Designing an antibody Fv against a Rhizobiaceae transfer agent protein

The target is a transfer agent protein from Rhizobiaceae. Its binding site spans several helices and a connecting loop, mixing charged and nonpolar side chains.

Target sequence: MANSNRGSVSLKAGDKEYTLSFSVNALCELEDAFGMPIQKIGSIFNDAENITVKDVRKLICAALHDHHPEVEINEAGKIATDAGLPSCMEKIGKAFQLAFPEARGNANPRIARSSAR

Starting Fv: VH: EVQLVESGPALVKPTQTLTLTCSFSGFSLDDSAVRVSWIRQPPGKALEWLALIFSYGGKDYITYSSSLKTRLTISKDTSKSQVVLTMTNMDPVDTATYYCARRYFSLAAEGSPIDLWGRGTLVTVSS VL: QPVLTQPPSASGTPGQRVTISCSGSSSNIDDDSLSWYQQVPGTAPKLLIYGASYRASGVPDRFSGSKSATSASLAISGLQSEDEADYYCAALDSSGSTPYVFGGGTKLTVL

Folding the sequences together gives this model.
């Protein structure tokens, strides 16, 4: 564990290296996307039989956004595949733990819109 | 009301530089989820994506079409609610209607469509 | 080769059901990012379908969308003369430098 600074974790996918971290906004986005509190989202990492590829894609996309905001959900899925799903989940889980213990359950309103009309 | 309006010259001579302005109302480029693109459509032909700009963490992120990247520059002025596209070395094949468009970043892929288009501005490149 | 492939034209008579296909790959049609845009000649495109199957606000029920792993379909039931337009599919794309890609468009003629 060489990367203890600022709540970030490194992920290698093929020849590229990415920085994972969870901002407060990313955690709020995850709650909306999963329809559950962030504490219950943490339990997903302990239940490999019930996690879906679509779940992993949302998690990696959120973890990539703070340092790689140009990466969208489809590319995030490719990155997870290139890194290998077990390695990807280990690194996401570590980034989540670094962010979660410091998160106070503040209810920051976000300007997130599904662009619903 | 929320809208996008394109402006710029209707006629450009070959080799000249085109400058187009997209003016916004009803939203802000300070919203880190907002992504603005330029898209063009030659008469009777398909839509072609050109460039994208958004801001995140006080920094601007820009993507260009790979086939046109050496000719394109996109920038924004948040205080004027504008995005500007510059395209160098215009040629008659660049005659098209040019649109600006808004899309959102989303963890839910269904939340990602272009939800707002400008009316478009026709640019003719001719001697 | 376009990343998303559509037939260049389609036709039908009033009252019929018409479908328009969009063929792609798992790098773009995956995960419901697919959208359909309607463009009446001389106007800007407008959003018709998002998330492969959700209708945008104000879109009649006779428009519907569906997808499989590598293709999508727009269906128009009860075809009307005002449905004569160009139709474009579009999606996020993870395989290249263009993050949002359009199909080549389908010109729908109402006979």
């Amino acid at each position: 564990m060489a990367n203890s600074n600022r709540g970030s974790v490194s992920l290698k996918a093929g020849d590229k290296e990415y920085t994972l971290s969870f901002s407060v906004n990313a955690l709020c986005e995850l709650e909306d996307a999963f329809g559950m509190p962030i504490q219950k989202i943490g339990s997903i990492f302990n239940d490999a039989e019930n996690i879906t590829v679509k779940d992993v894609r949302k998690l990696i996309c959120a973890a990539l956004h703070d340092h790689h905001p140009e990466v969208e959900i489809n590319e995030a899925g490719k990155i997870a595949t290139d890194a290998g799903l077990p390695s990807c989940m280990e690194k996401i889980g570590k980034a989540f733990q670094l962010a979660f213990p410091e998160a106070r359950g503040n209810a920051n309103p976000r300007i997130a819109r599904s662009s619903a009309r | 009301e929320v809208q996008l309006v394109e402006s710029g010259p209707a006629l450009v001579k070959p080799t000249q530089t085109l400058t187009l302005t997209c003016s916004f109302s009803g939203f802000s480029l300070d919203d880190s989820a907002v992504r603005v693109s330029w898209i063009r459509q030659p008469p009777g032909k398909a839509l072609e994506w050109l460039a994208l700009i958004f801001s995140y963490g006080g920094k601007d992120y820009i993507t260009y079409s790979s086939s046109l990247k050496t000719r394109l520059t996109i920038s924004k002025d948040t205080s004027k609610s504008q995005v500007v596209l510059t395209m160098t070395n215009m040629d008659p094949v660049d005659t098209a209607t040019y649109y600006c468009a808004r899309r959102y970043f989303s963890l839910a892929a269904e939340g990602s469509p272009i939800d707002l288009w400008g009316r478009g501005t026709l640019v003719t490149v001719s001697s | 080769q376009p990343v998303l492939t559509q037939p260049p034209s389609a036709s039908g008579t009033p009252g019929q059901r018409v479908t328009i296909s969009c063929s792609g790959s798992s790098s773009n049609i995956d995960d419901d990012s697919l959208s359909w845009y309607q463009q009446v000649p001389g106007t800007a495109p407008k959003l018709l379908i998002y998330g492969a199957s959700y209708r945008a606000s104000g879109v009649p029920d006779r428009f519907s969308g569906s997808k499989s792993a590598t293709s999508a379909s727009l269906a128009i039931s009860g075809l009307q003369s005002e449905d004569e337009a160009d139709y474009y599919c579009a999606a996020l794309d993870s395989s290249g430098s263009t993050p949002y890609v359009f199909g080549g468009g389908t010109k729908l003629t109402v006979l």

Binder residues are marked HC (heavy chain) or LC (light chain), and numbering is sequential along each chain. All structures and binding outcomes here are computed, and none has been measured. Each design adds mutations to the baseline, the best design so far.

1. What does HC L107V + LC D93Q do, when the CDR-H3 leucine rests on target E29, L30, C61 and A62, and the CDR-L3 aspartate grazes target N74? Result: Predicted binding is about the same, and the baseline stays. Of the leucine's contacts, valine keeps E29 and A62, while glutamine still grazes N74. A smaller nonpolar side chain seems tolerable at HC 107.

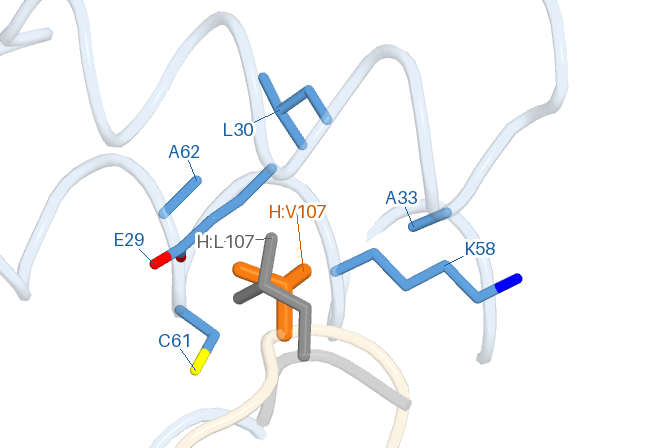
HC L107V near target E29, L30, C61 and A62, with the old side chain gray, the new one orange and target residues blue. Throughout, dashed lines are the polar contacts of just the one model drawn; some don't hold up in repeat predictions, and the text doesn't count them.

2. What follows from HC A108S+A109P in CDR-H3, where the first alanine has no steady contact and the second brushes target I73? Result: This design is expected to be a stronger binder and becomes the baseline. Serine lightly touches target A33 and K58, and proline settles against I73. The ring may add nonpolar contact and stiffen the loop, though neither mutation is tested alone.

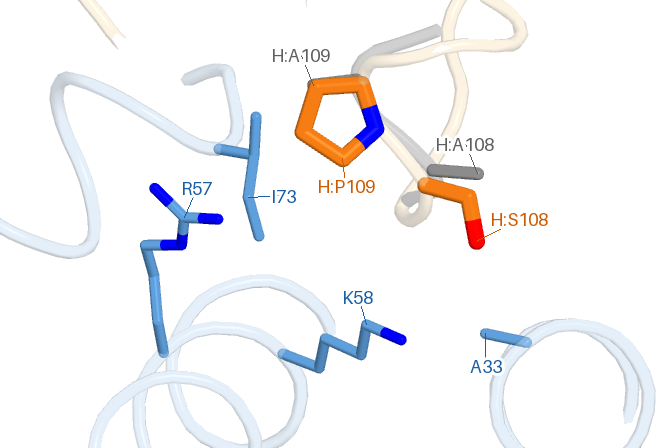
HC A108S+A109P with target A33, R57, K58 and I73.

3. How does HC F54M + LC D30Y fare, given that the CDR-H2 phenylalanine lies on target P69 and E70, while the CDR-L1 aspartate pairs with target R57 and contacts N74? Result: Predicted binding is weaker, so both are dropped. Methionine keeps the ring's partners, but tyrosine makes no steady contact, and LC S94 leaves target E75. Losing either the ring or the salt bridge could be responsible.

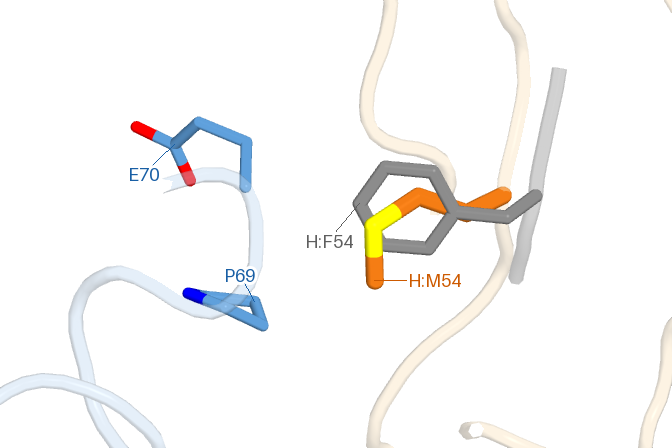
HC F54M beside target P69 and E70.

4. What happens with LC D30V+D32P, when both aspartates form salt bridges to target R57, the first also contacting N74 and the second pairing with K54? Result: The pair is predicted to destabilize the complex and is not kept. Neither replacement holds a contact, and LC S94 loses target E75. This basic patch probably favors acidic partners, though proline may also distort CDR-L1.

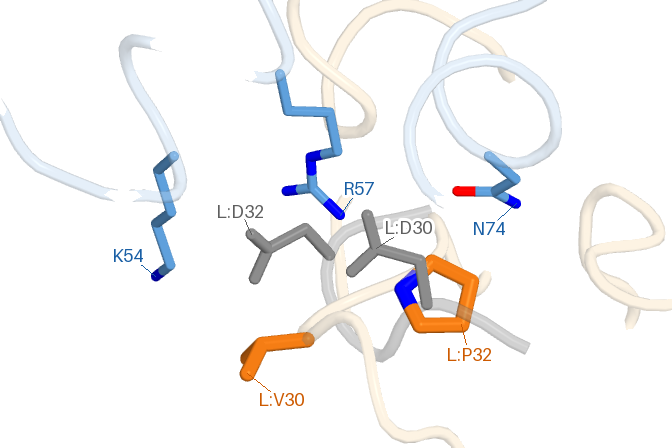
LC D30V+D32P near target K54, R57 and N74, with the old binder overlaid on the new pose.

5. What comes of HC P109L + LC D93A, where proline sits against target I73 and aspartate skims N74? Result: By the model, this design is far less likely to bind, and the baseline stands. Leucine leaves I73 and only brushes target K54 and K58, while alanine still skims N74. HC L107 loses target A33, and LC S94 loses target E75. A change in CDR-H3 shape is plausible, but the alanine may contribute.

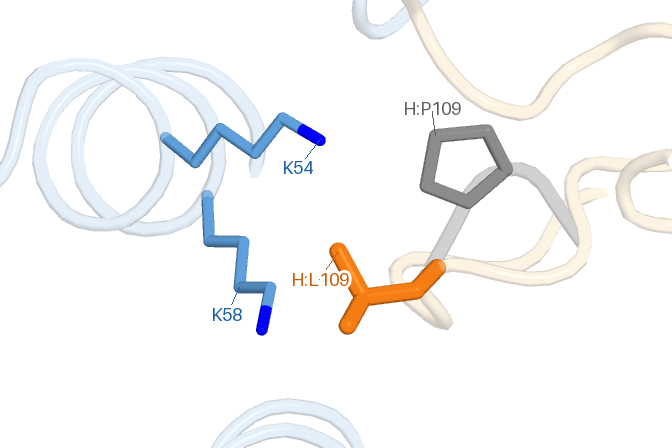
HC P109L near target K54 and K58, with the old binder overlaid on the new pose.

6. What does LC D30S+S94R change, when aspartate pairs with target R57, serine contacts E75, and both touch N74? Result: Predicted binding is essentially unchanged, and the baseline stays. The new serine has no steady contact, and arginine only grazes target N74, E75 and K78. The lost salt bridge seems dispensable here, perhaps because LC D32 also reaches R57 or the arginine compensates.

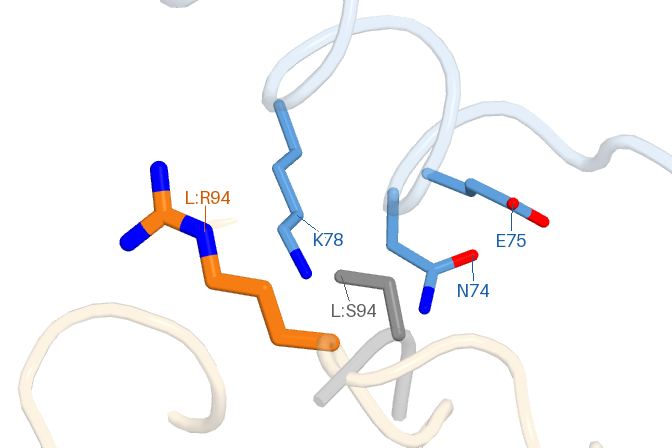
LC S94R with target N74, E75 and K78.

7. How does HC R35K+F105L do, where the CDR-H1 arginine pairs with target E72 and hydrogen-bonds to the P69 backbone, and the CDR-H3 phenylalanine covers target C61, H65 and E72? Result: A weaker binder is expected, and the design is set aside. Lysine keeps only the salt bridge and leucine only H65, although HC Y56 gains target N25. The lost hydrogen bond, the reduced packing or both probably matter.

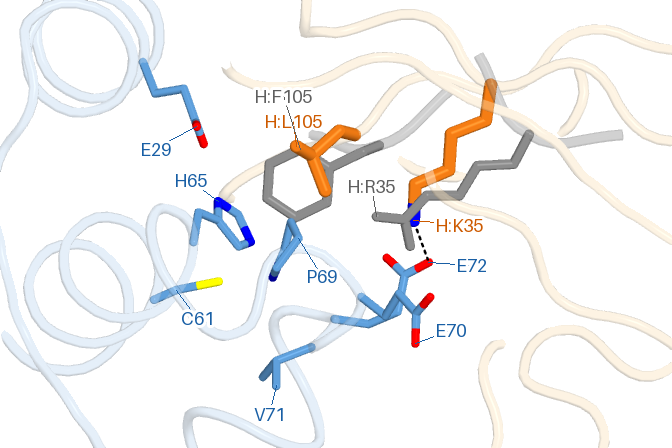
HC R35K+F105L with target C61, H65, P69 and E72.

8. What about HC Y56R+S108G, given that the CDR-H2 tyrosine lies against target H65, D66 and P69 and hydrogen-bonds to D66, while serine brushes target A33 and K58? Result: Predicted binding is much weaker, so neither is kept. Arginine forms salt bridges with target E29 and D66, hydrogen-bonds to the H65 backbone and still contacts H65 and P69. Glycine skims target D32, A33 and K58. However, HC F105 loses target C61, and HC L107 loses target E29 and L30, suggesting that disturbed CDR-H3 packing outweighs the new charge pairs.

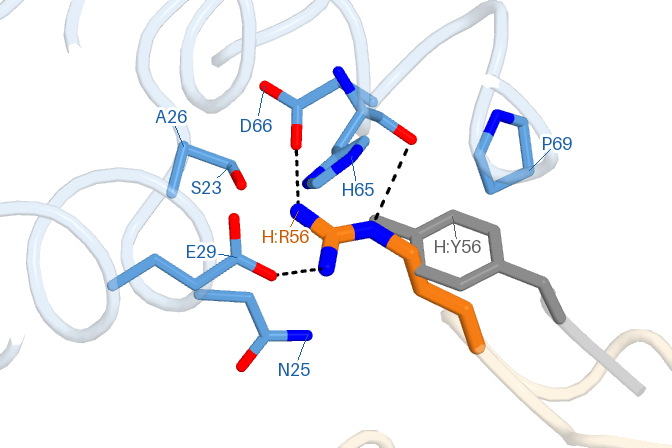
HC Y56R with target E29, H65, D66 and P69.

9. What is the effect of HC D31T+Y56F, which replaces a CDR-H1 aspartate with no steady contact and removes the hydroxyl from the tyrosine bonded to target D66? Result: The mutations are predicted to destabilize the complex and are dropped. Threonine finds no partner, and phenylalanine keeps the packing without the hydrogen bond. The LC D93 backbone gains a bond to target N74. The hydroxyl likely matters, though its effect is not isolated.

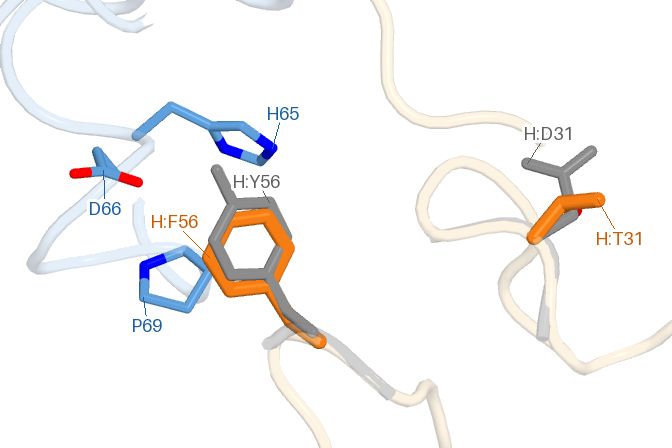
HC D31T+Y56F with target H65, D66 and P69.

10. How does HC L107H+S108R fare, when leucine contacts target E29, L30, A33, C61 and A62, and serine grazes A33 and K58? Result: The model makes this design less likely to bind, so the baseline holds. Histidine hydrogen-bonds to E29 but gives up L30 and A33, arginine just reaches target D32, and LC D93 bonds to target N74 as LC S94 loses target E75. This largely nonpolar patch may suit leucine better, or the arginine may fit poorly.

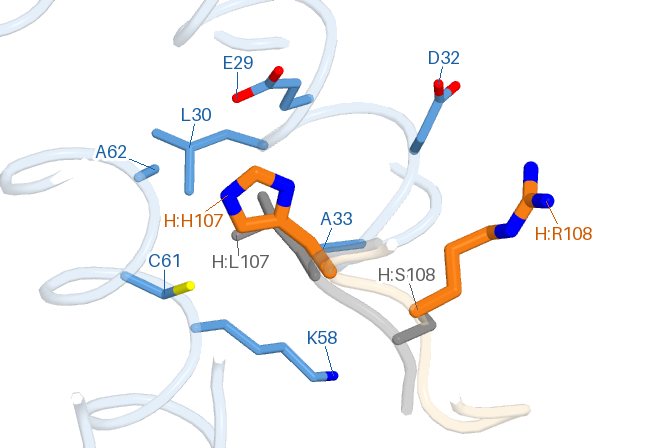
HC L107H+S108R with target E29, L30, D32, A33, C61 and A62.

11. What does HC P113G + LC S33T do, when neither the CDR-H3 proline nor the CDR-L1 serine steadily touches the target? Result: The pair is predicted to stabilize the complex and joins the baseline. Glycine makes no steady contact, threonine brushes target N74, and LC D32 now rests on target I73. These small changes do not clearly explain the gain.

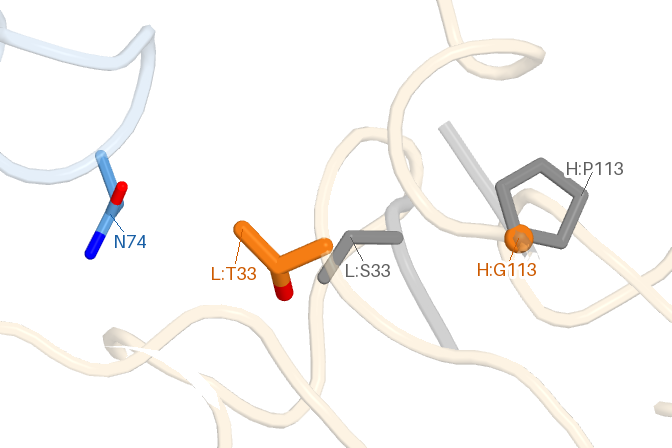
HC P113G + LC S33T with target N74.

12. What follows from LC D32W+D93Y, where the first aspartate pairs with target R57 and lies against I73, and the second skims N74? Result: A far weaker binder is expected, and both are discarded. Tryptophan only grazes N74, and tyrosine N74 and K78. LC D31 loses its salt bridge to target K54, while HC Y56 gains target N25. The bulky rings may displace CDR-L1 from the basic patch.

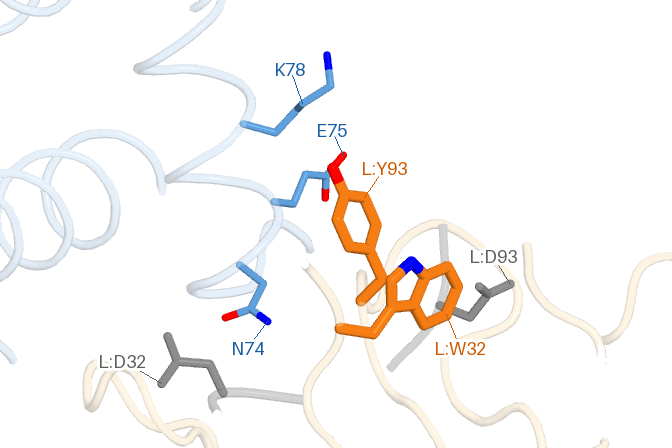
LC D32W+D93Y near target N74, E75 and K78, with the old binder overlaid on the new pose.

13. What happens with LC D30S+S94P, when aspartate pairs with target R57 and serine contacts E75? Result: Predicted binding is weaker, and the baseline remains. The salt bridge disappears, although proline contacts target N74 and E75, and LC T33 and L92 gain interactions with N74. Since D30S is tolerated in design 6, the cost may reflect the proline or the changed baseline.

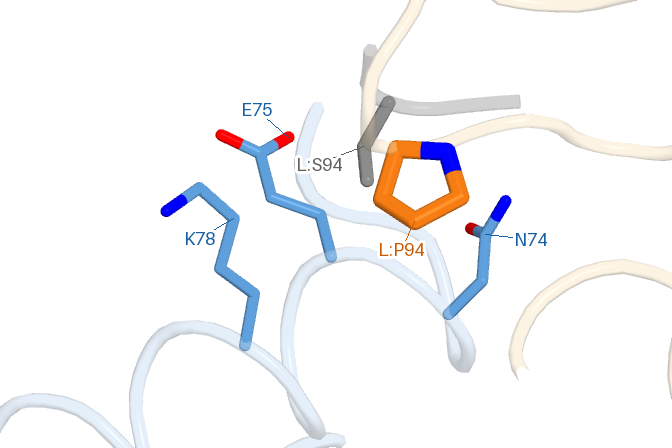
LC S94P with target N74, E75 and K78.

14. What comes of HC Y61R + LC T33Q, where the CDR-H2 tyrosine rests on target P69 and threonine brushes N74? Result: By the model, binding is less likely, and the pair is not kept. Arginine still contacts P69. Glutamine reaches target I73 as LC D32 loses it, and HC L107 loses target A62. An aromatic ring may suit P69 better, or glutamine may crowd its neighbor.

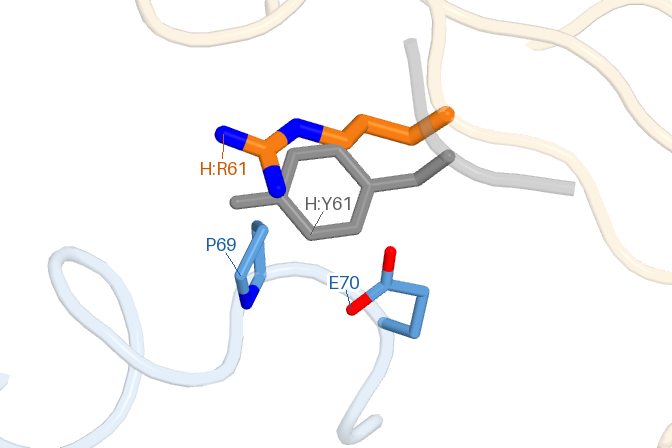
HC Y61R beside target P69 and E70.

The best overall is design 11, carrying HC A108S+A109P+P113G and LC S33T. Its predicted binding is far stronger than that of the starting Fv, and its interface is modelled with confidence.

Final Fv: VH: EVQLVESGPALVKPTQTLTLTCSFSGFSLDDSAVRVSWIRQPPGKALEWLALIFSYGGKDYITYSSSLKTRLTISKDTSKSQVVLTMTNMDPVDTATYYCARRYFSLSPEGSGIDLWGRGTLVTVSS VL: QPVLTQPPSASGTPGQRVTISCSGSSSNIDDDTLSWYQQVPGTAPKLLIYGASYRASGVPDRFSGSKSATSASLAISGLQSEDEADYYCAALDSSGSTPYVFGGGTKLTVL

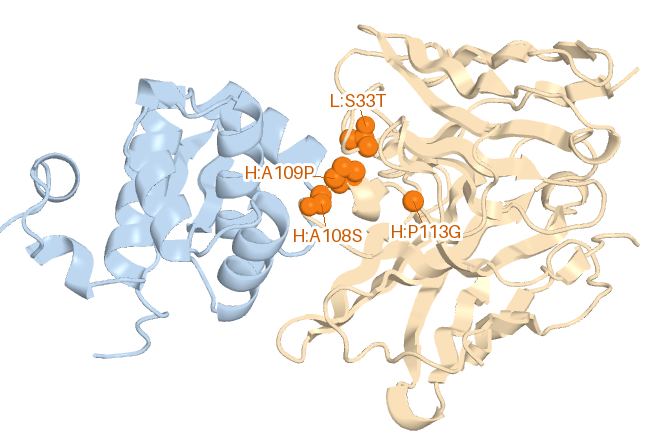
The final complex, with the target pale blue, the binder pale orange and side chains that differ from the start as orange spheres.

The predictions favor aromatic side chains at HC 54, 56, 61 and 105 over the target surface from C61 to E72, including a tyrosine at HC 56 to bond with D66. Arginines at HC 35 and 103 pair with target E72, and a nonpolar residue at HC 107 fits among target L30, A33, C61 and A62. Aspartates at LC 30 to 32 complement target K54 and R57, while LC L92 and S94 lie against target N74 and E75. Serine and proline at HC 108 and 109 are favored as a pair, as are glycine at HC 113 and threonine at LC 33.

The predictions disfavor designs that remove those aromatic rings, replace the HC 109 proline with leucine, trade the LC 32 aspartate for a nonpolar residue, or gain polar bonds at the expense of CDR-H3 packing. Because the mutations come in pairs, each single-position preference remains an inference.